The target is prefoldin subunit 4 from Plasmodiidae.

Target sequence: MGDIKQNKYDLGLDMTVDDQKKIGKFTNLHYKEPLYEHKIKMMKENIMNIDSSIDEVSLAFDSNDIMLNIGDCFFKFDLDYIEEHLEDRKSEELANLNEMELEYKTKLNEKQKLKTELYAKFGNRIDLN

Starting binder sequence: MSEEEEILEEIKEIIRKKAKDKKAEKIILSIFEHFMKIKDELVEEDDDDEIPFKIWVKIFVKMVLSEINEDEAEEILEFLD

Predicted structure:
Amino acid sequence: MGDIKQNKYDLGLDMTVDDQKKIGKFTNLHYKEPLYEHKIKMMKENIMNIDSSIDEVSLAFDSNDIMLNIGDCFFKFDLDYIEEHLEDRKSEELANLNEMELEYKTKLNEKQKLKTELYAKFGNRIDLN
Amino acid sequence: MSEEEEILEEIKEIIRKKAKDKKAEKIILSIFEHFMKIKDELVEEDDDDEIPFKIWVKIFVKMVLSEINEDEAEEILEFLD
């Protein structure tokens, strides 16, 4: 007669140090996954806010009425500086976002690989959800 | 003794009391102790996103211990609440 309770204890005997390291790495990646998602979402929202600011400055340039006096010339020069600053800020934030997304994809791939390996060995004797 | 060390000792005591036999006790304690060490090995310097201690322990209990000994797992989870 097979004994189901003995199989549970045999699961503990079959778990090597390398298996425990894989479980630990999976656990860390699984916990941090929503943290990465939140950071990426916030970066995307910041870029959208920068784009909106660039659009506002660009619309201020569209009026021929601005070209009527010397004060307008200084105001237009300040808007050019602001627009260039915003574009530089956007480029920096896009580079940061690309780096974060690449790191996130790498961690997701590692997590999925670990999940596949652990389920291949232990089946439903562990719960990775 | 730190709060974390006190929690670890209480969990080990639950494992000792609830293990089906001495062989199971030794195996579960060995796996538990090594799993706690793995957390330390995964911590990066300046990592503000480190998994909280209690969450790490709860994951071990739910993922591994629940499949080995449900009575131990339930008592440890109740203790951690």

Every structure and binding effect here is a computer prediction rather than a measurement.

We begin with Ile38→Arg in the binder's second helix, where isoleucine rests against the target's Gln20 and Lys21. Compared with the baseline, our starting design, this candidate is predicted to bind far more loosely. No reliable pose emerges. A long, positive side chain probably sits poorly beside a lysine, and we keep isoleucine.

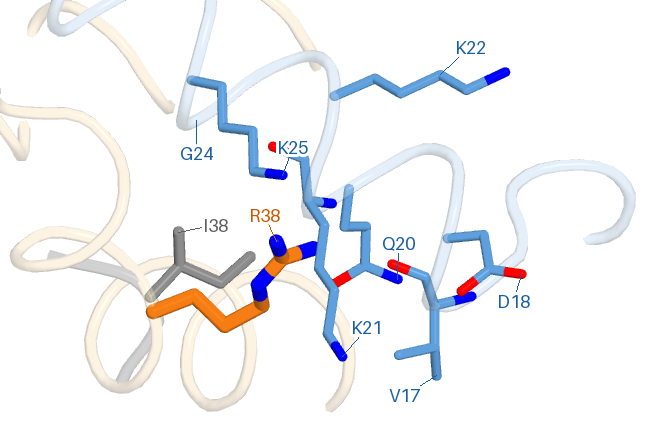
Ile38→Arg is overlaid on the earlier pose near target Gln20 and Lys21, with the old side chain gray, the new one orange and target residues blue. Only one of the repeated predictions is pictured each time, with dashes for its possible hydrogen bonds; the text counts only contacts that most of the models share.

Next is Glu67→Leu in the third helix, where glutamate leans on the target's Arg125. Relative to the baseline, the modelled substitution seems to favor complex formation. Leucine retains Arg125 and adds the target's Met15 and Phe122, while binder Met63 picks up target Ile23. Those greasy neighbors likely suit a hydrocarbon better than a charge. Leu67 joins the baseline.

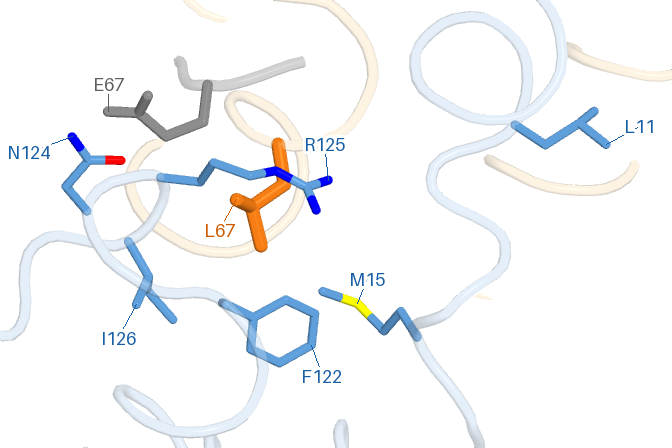
Glu67→Leu is shown with target Met15, Phe122 and Arg125.

Now take Ile51→Leu, in the binder loop that lies against the target's Tyr31. Predicted affinity falls far below the baseline, and the candidate cannot be placed with confidence. The two side chains are isomers, so the contact with the ring may depend on exactly where the branch sits. Isoleucine stays.

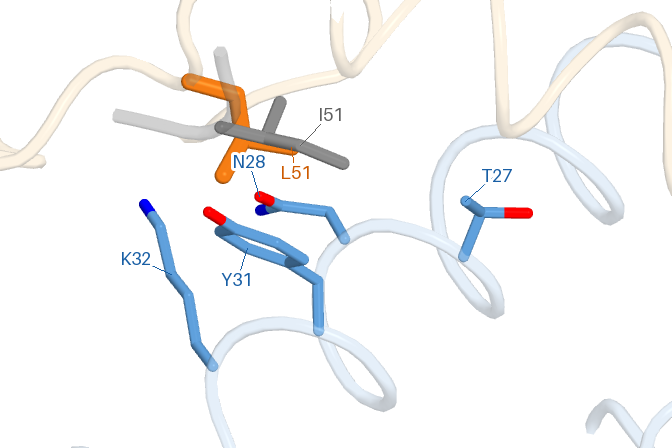
Ile51→Leu is shown with target Asn28, Tyr31 and Lys32.

Phe35→Pro replaces a ring in the second helix that covers the target's Ile23 and Gly24. This candidate is predicted to underperform the baseline, and its pose is uncertain. Proline lacks the amide hydrogen a helix uses and offers much less surface, and either could explain the loss.

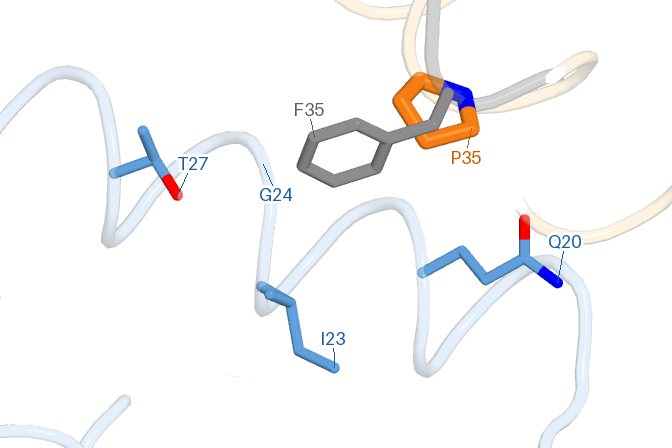
Phe35→Pro is shown with target Ile23 and Gly24.

Here three substitutions come together: Ile27→Val, Asp49→Ala and Ile51→Arg. Ile27, in the second helix, grazes the target's Leu11 and Leu13. In the loop, Asp49 touches target Leu35 and forms a salt bridge with Lys39, while Ile51 meets Tyr31. Predicted binding moves sharply downward from the baseline, with no dependable pose. Removing a charge pair and disturbing the tyrosine contact are both plausible causes, but we cannot separate them. None of the three is kept.

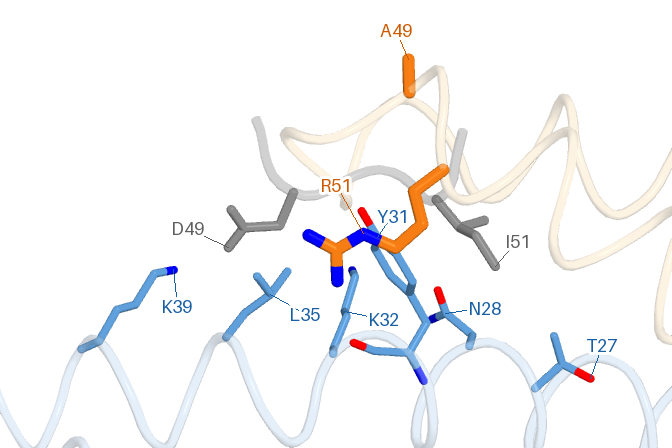
Ile51→Arg and Asp49→Ala are overlaid on the earlier pose near target Tyr31, Leu35 and Lys39.

Asp49→Ile changes just the loop residue that meets the target's Leu35 and Lys39. Compared with the baseline, it is expected to produce looser binding, and its placement is unresolved. Isoleucine might suit the leucine, but it cannot pair with the lysine, which suggests the negative charge is useful here.

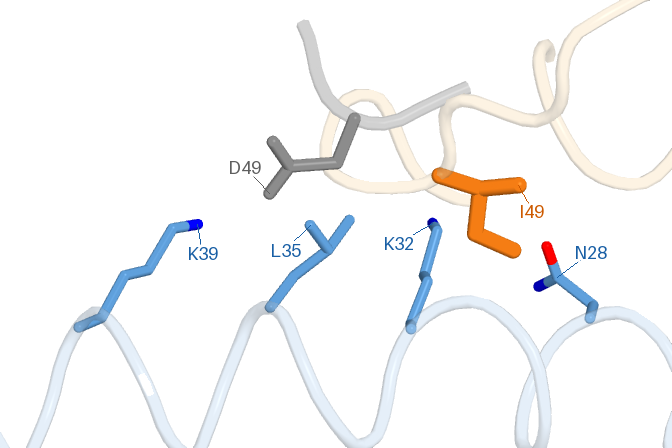
Asp49→Ile is overlaid on the earlier pose near target Leu35 and Lys39.

Back in the second helix, Leu42→His alters a side chain lying over the target's Gly24 and Lys25. In the prediction, this seems to strongly disfavor complex formation relative to the baseline. We get no trustworthy pose. A flat, polar ring is probably a poor match for the surface that glycine and the lysine's carbon chain present.

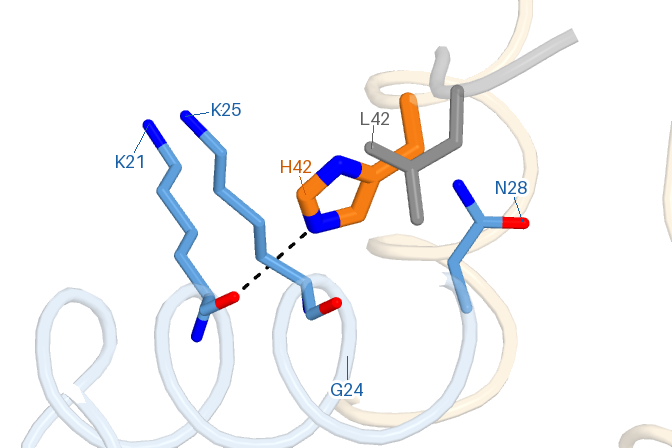
Leu42→His is shown with target Gly24, Lys25 and Asn28.

Ile31→Lys sits earlier in that helix, where isoleucine touches the target's Gln20. Computed affinity increases over the baseline. Lysine lies along target Met15 and hydrogen bonds to its backbone, and there is also a backbone hydrogen bond with Gln20. Elsewhere, binder Lys20 meets target Tyr9, and binder Glu44 pairs with target Lys107. The likely advantage is a long carbon chain ending in a donor that can reach exposed backbone. We carry Lys31 forward.

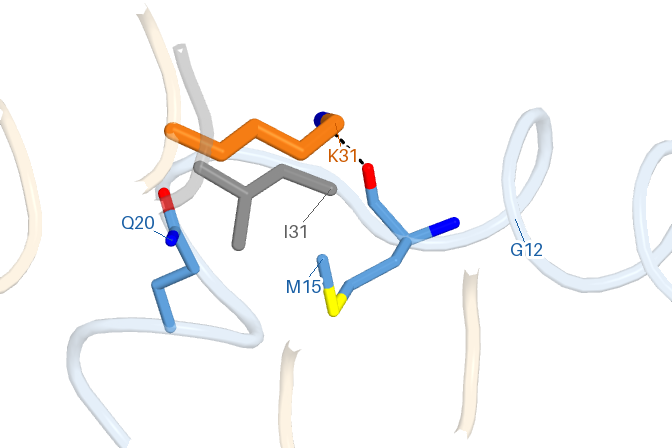
Ile31→Lys is shown with target Gly12, Met15 and Gln20.

Phe35→Tyr adds a hydroxyl to the binder ring covering the target's Ile23 and Gly24. The candidate's predicted standing is far below the baseline. Tyrosine only brushes those residues, along with Gln20 and Thr27, and binder Glu44 loses its salt bridge. Together with the proline result, this suggests a snug site that wants a full nonpolar ring and has no room for a polar tip.

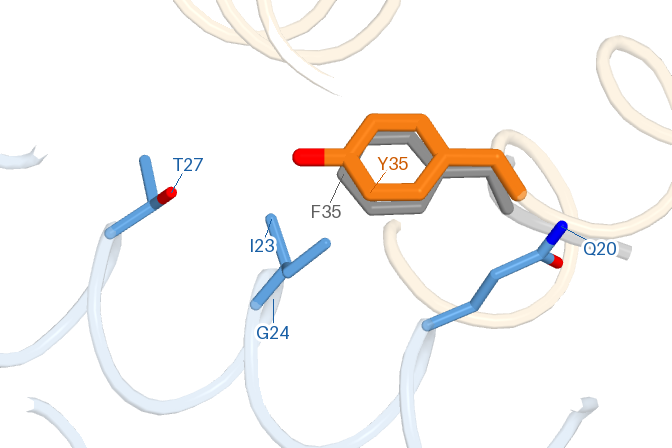
Phe35→Tyr is shown with target Gln20, Ile23, Gly24 and Thr27.

With Lys31→Leu, we revisit the binder residue that reaches the target's Met15 and Gln20. The predicted direction of binding is downward from the baseline. The backbone hydrogen bond with Gln20 survives, but both Met15 interactions disappear, and binder Met63 leaves target Ile23. Neither leucine nor the original isoleucine has a side-chain donor, which may be why lysine does better than both.

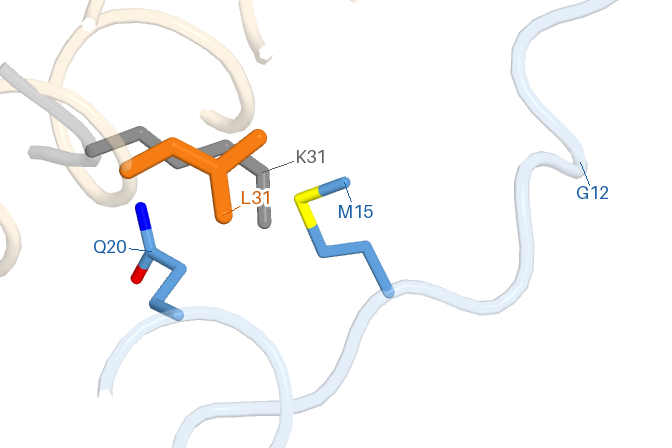
Lys31→Leu is shown with target Gly12, Met15 and Gln20.

Glu70→Ile takes us to the fourth helix, where glutamate forms a salt bridge with the target's Lys8. Against the baseline, it produces much looser binding in the model. Isoleucine finds no lasting partner on the target, and the binder's Glu44 bridge goes too. We seem to have given up a useful charge pair for nothing in return, so glutamate remains.

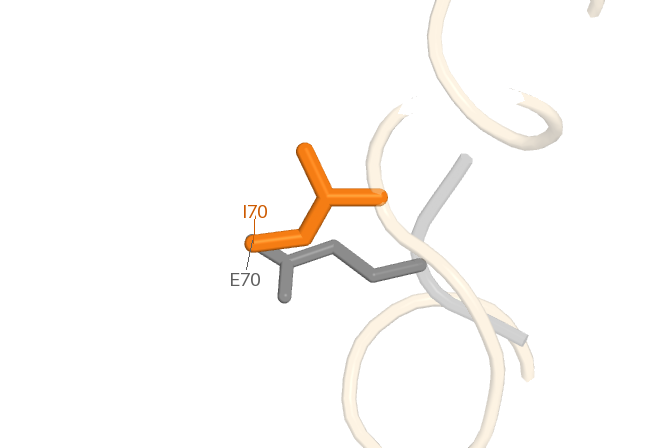
Glu70→Ile is shown with the old binder laid onto the new pose and no target residue near enough to draw.

Leu67→Ala trims a third-helix side chain that, in the current baseline, rests on the target's Phe122. The predicted effect is to disfavor complex formation. Alanine touches target Leu11 instead. Binder Lys31 gains target Gly12, but binder Lys20 and Leu42 lose target Tyr9 and Asn28, respectively. A methyl group is probably too small to fill leucine's space.

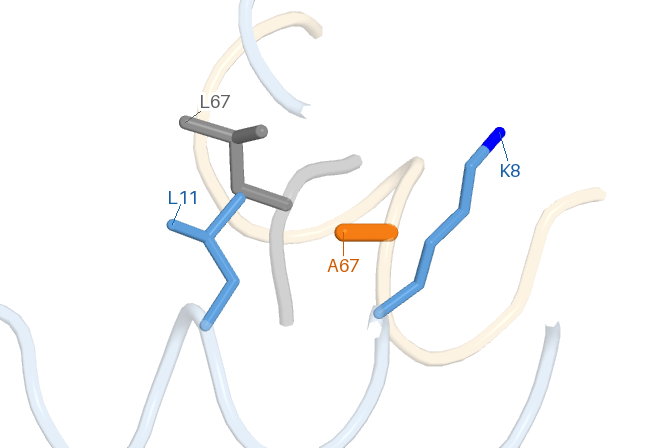
Leu67→Ala is shown near target Lys8 and Leu11, with the old binder laid onto the new pose.

Also in the third helix, Ile59→Leu reshapes the side chain facing the target's Thr27. Expected affinity decreases relative to the baseline. Yet leucine keeps Thr27 and adds the target's Ile23, so the contacts do not explain the drop. We stay with isoleucine.

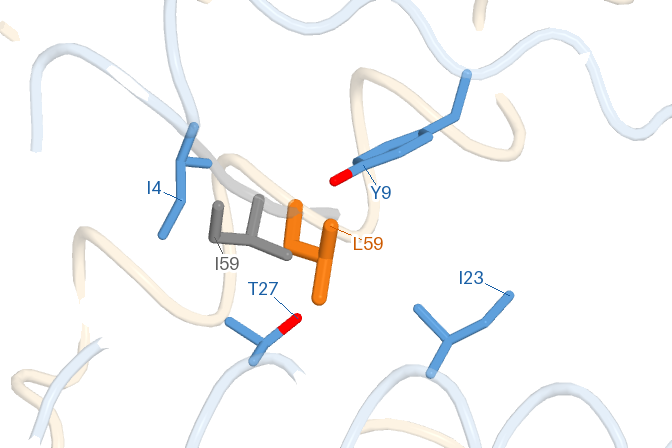
Ile59→Leu is shown with target Ile23 and Thr27.

Leu42→Asp puts an acid where the binder's leucine now spans target Gly24, Lys25 and Asn28. This candidate is computed to underperform the baseline by a wide margin. Aspartate makes only glancing contact with Lys25, and binder Glu44 loses its bridge. A nearby lysine does not guarantee a charge pair, and as with histidine, the loss of nonpolar coverage seems to be what counts.

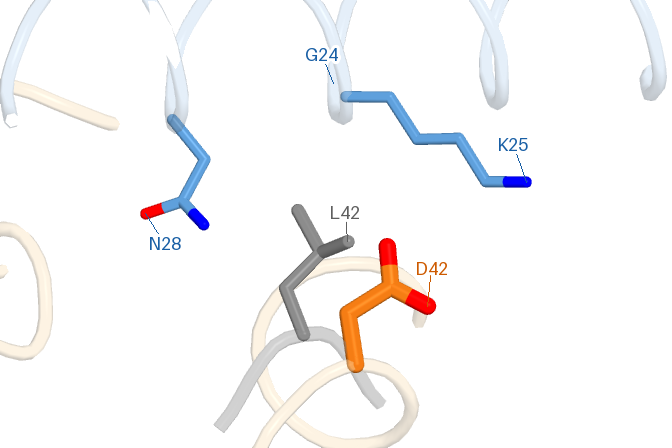
Leu42→Asp is shown with target Gly24, Lys25 and Asn28.

Ile38→Val removes one carbon from the binder side chain against the target's Gln20 and Lys21. Predicted binding heads steeply downward from the baseline. Valine holds only Lys21. The backbone hydrogen bond with Gln20 passes from binder Lys31 to Phe35, and binder Asp46 gains polar links to target Asn28 and Lys32. Meanwhile, binder Leu42 loses Asn28 and the Glu44 bridge breaks. Since arginine also fared badly, the site appears to want a nonpolar group of just isoleucine's reach.

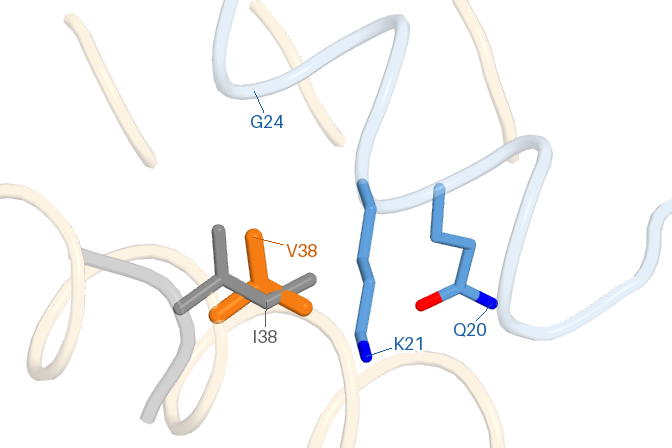
Ile38→Val is shown with target Gln20, Lys21 and Gly24.

Now we combine Leu42→His, Glu50→Asp and Ile59→Val. In the baseline, Leu42 covers the target's Gly24, Lys25 and Asn28, Glu50 in the loop skims Tyr31, and Ile59 meets Thr27. Together, the substitutions are predicted to produce looser binding. The pose shifts: histidine has no stable contact, aspartate still skims Tyr31, and valine just grazes Ile23 and Thr27. Binder Lys31 gains target Gly12, while the Glu44 bridge is lost. Histidine is a suspect, having done badly alone in an earlier baseline, but the other two may contribute. We keep none of them.

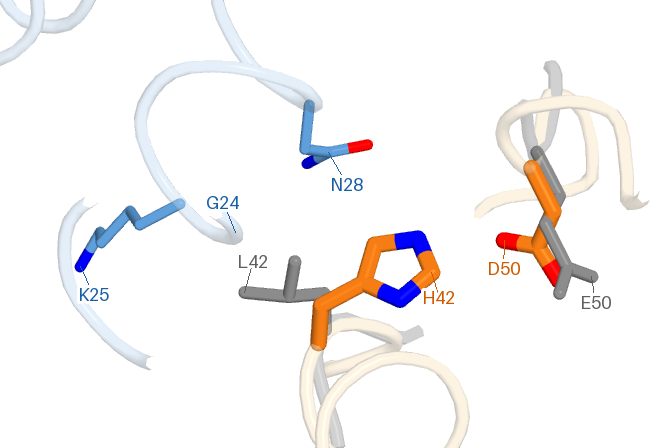
Leu42→His and Glu50→Asp are shown with target Gly24, Lys25 and Asn28.

Another candidate combines Glu50→Ala, Met63→Val and Val64→Ile. Glu50 lightly touches the target's Tyr31, while in the third helix Met63 meets target Ile23 and Val64 meets Met15. Relative to the baseline, the modelled set seems to favor complex formation. Alanine brushes Tyr31 and Lys32, valine keeps Ile23 and adds Ile126, and isoleucine spans Met15 and Ile23.

Binder Lys31 also gains contact with target Leu13 and hydrogen bonds to the backbone of Gly12 and Leu13. Binder Leu42 loses target Asn28, and the Glu44 bridge disappears, so that bridge appears dispensable. A closer nonpolar fit may explain the gain, though no single substitution can take the credit. All three enter the baseline.

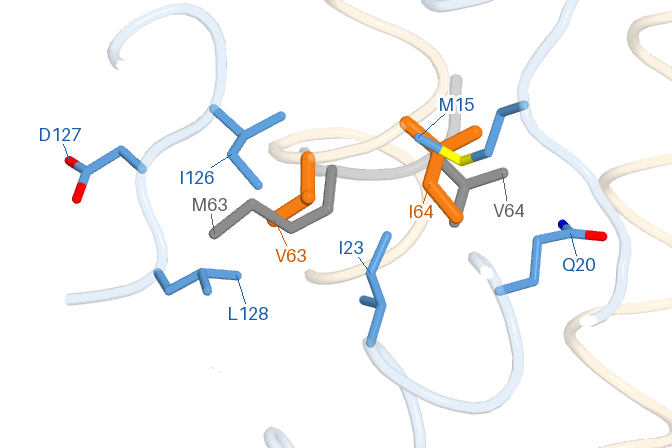
Met63→Val and Val64→Ile are shown with target Met15, Ile23 and Ile126.

Leu67→Phe enlarges a binder side chain that now nestles among the target's Lys8, Gly12, Arg125 and Ile126. Predicted affinity decreases from the baseline. Phenylalanine touches only Leu11 and Arg125, and binder Ile27 and Lys31 both lose their hold on target Leu13. The ring may be too bulky, just as alanine seemed too small and glutamate too polar. Leucine stays.

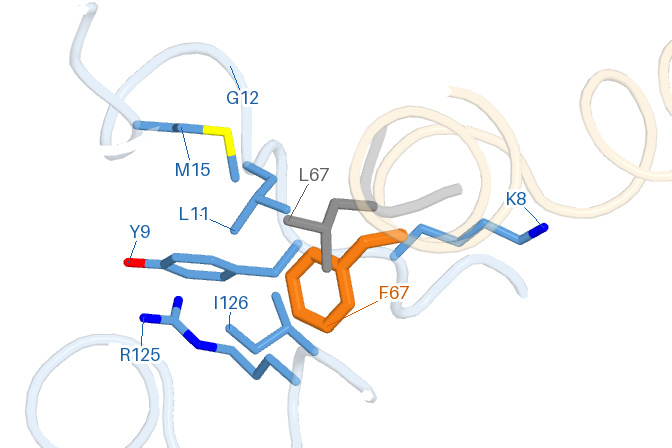
Leu67→Phe is shown with target Lys8, Leu11, Gly12, Arg125 and Ile126.

The best design overall therefore carries Ile31→Lys, Glu50→Ala, Met63→Val, Val64→Ile and Glu67→Leu. It is predicted to bind far better than the start, with a confidently modelled interface.

Final binder sequence: MSEEEEILEEIKEIIRKKAKDKKAEKIILSKFEHFMKIKDELVEEDDDDAIPFKIWVKIFVKVILSLINEDEAEEILEFLD

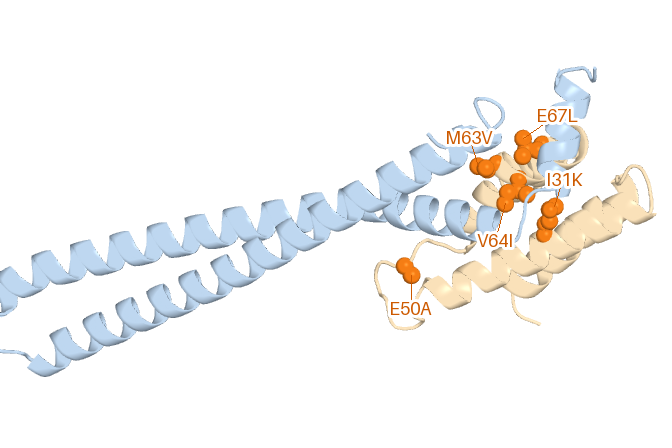
The final complex is shown with the target pale blue, the binder pale orange and the side chains that differ from the start as orange spheres.

So what does this target want? Along its helix from Gln20 to Tyr31, the predictions favor closely fitted nonpolar side chains on the binder: Phe35 over Ile23 and Gly24, Ile38 against Gln20 and Lys21, Leu42 over Gly24 and Lys25, Ile59 at Thr27, and Ile51 at Tyr31. The binder's His34, Pro52, Ile55 and Trp56 also line the interface, but were never varied.

Around the target's Met15, Ile23 and Ile126, the predictions favor medium-sized aliphatic residues, with binder Leu67 supported individually and Val63 and Ile64 only as part of a set with Ala50. Binder Ile27 and Ile68 extend this surface to target Leu13. Polar groups do best where they have a partner. Binder Lys31 donates hydrogen bonds to the target backbone at Gly12, Leu13 and Met15, and binder Glu70 and the untested Asp47 pair with target Lys8 and Lys32. Aspartate is also preferred at binder position 49, although its bridge to target Lys39 is absent from the final model.

The predictions argue against polar or charged replacements at binder positions 35, 38 and 42, proline at 35, purely nonpolar ones at 31, 49 and 70, and a much smaller or larger residue at 67. Even conservative swaps deserve caution, since replacing isoleucine with valine at 38, or with leucine at 51 or 59, lowers predicted binding in each case.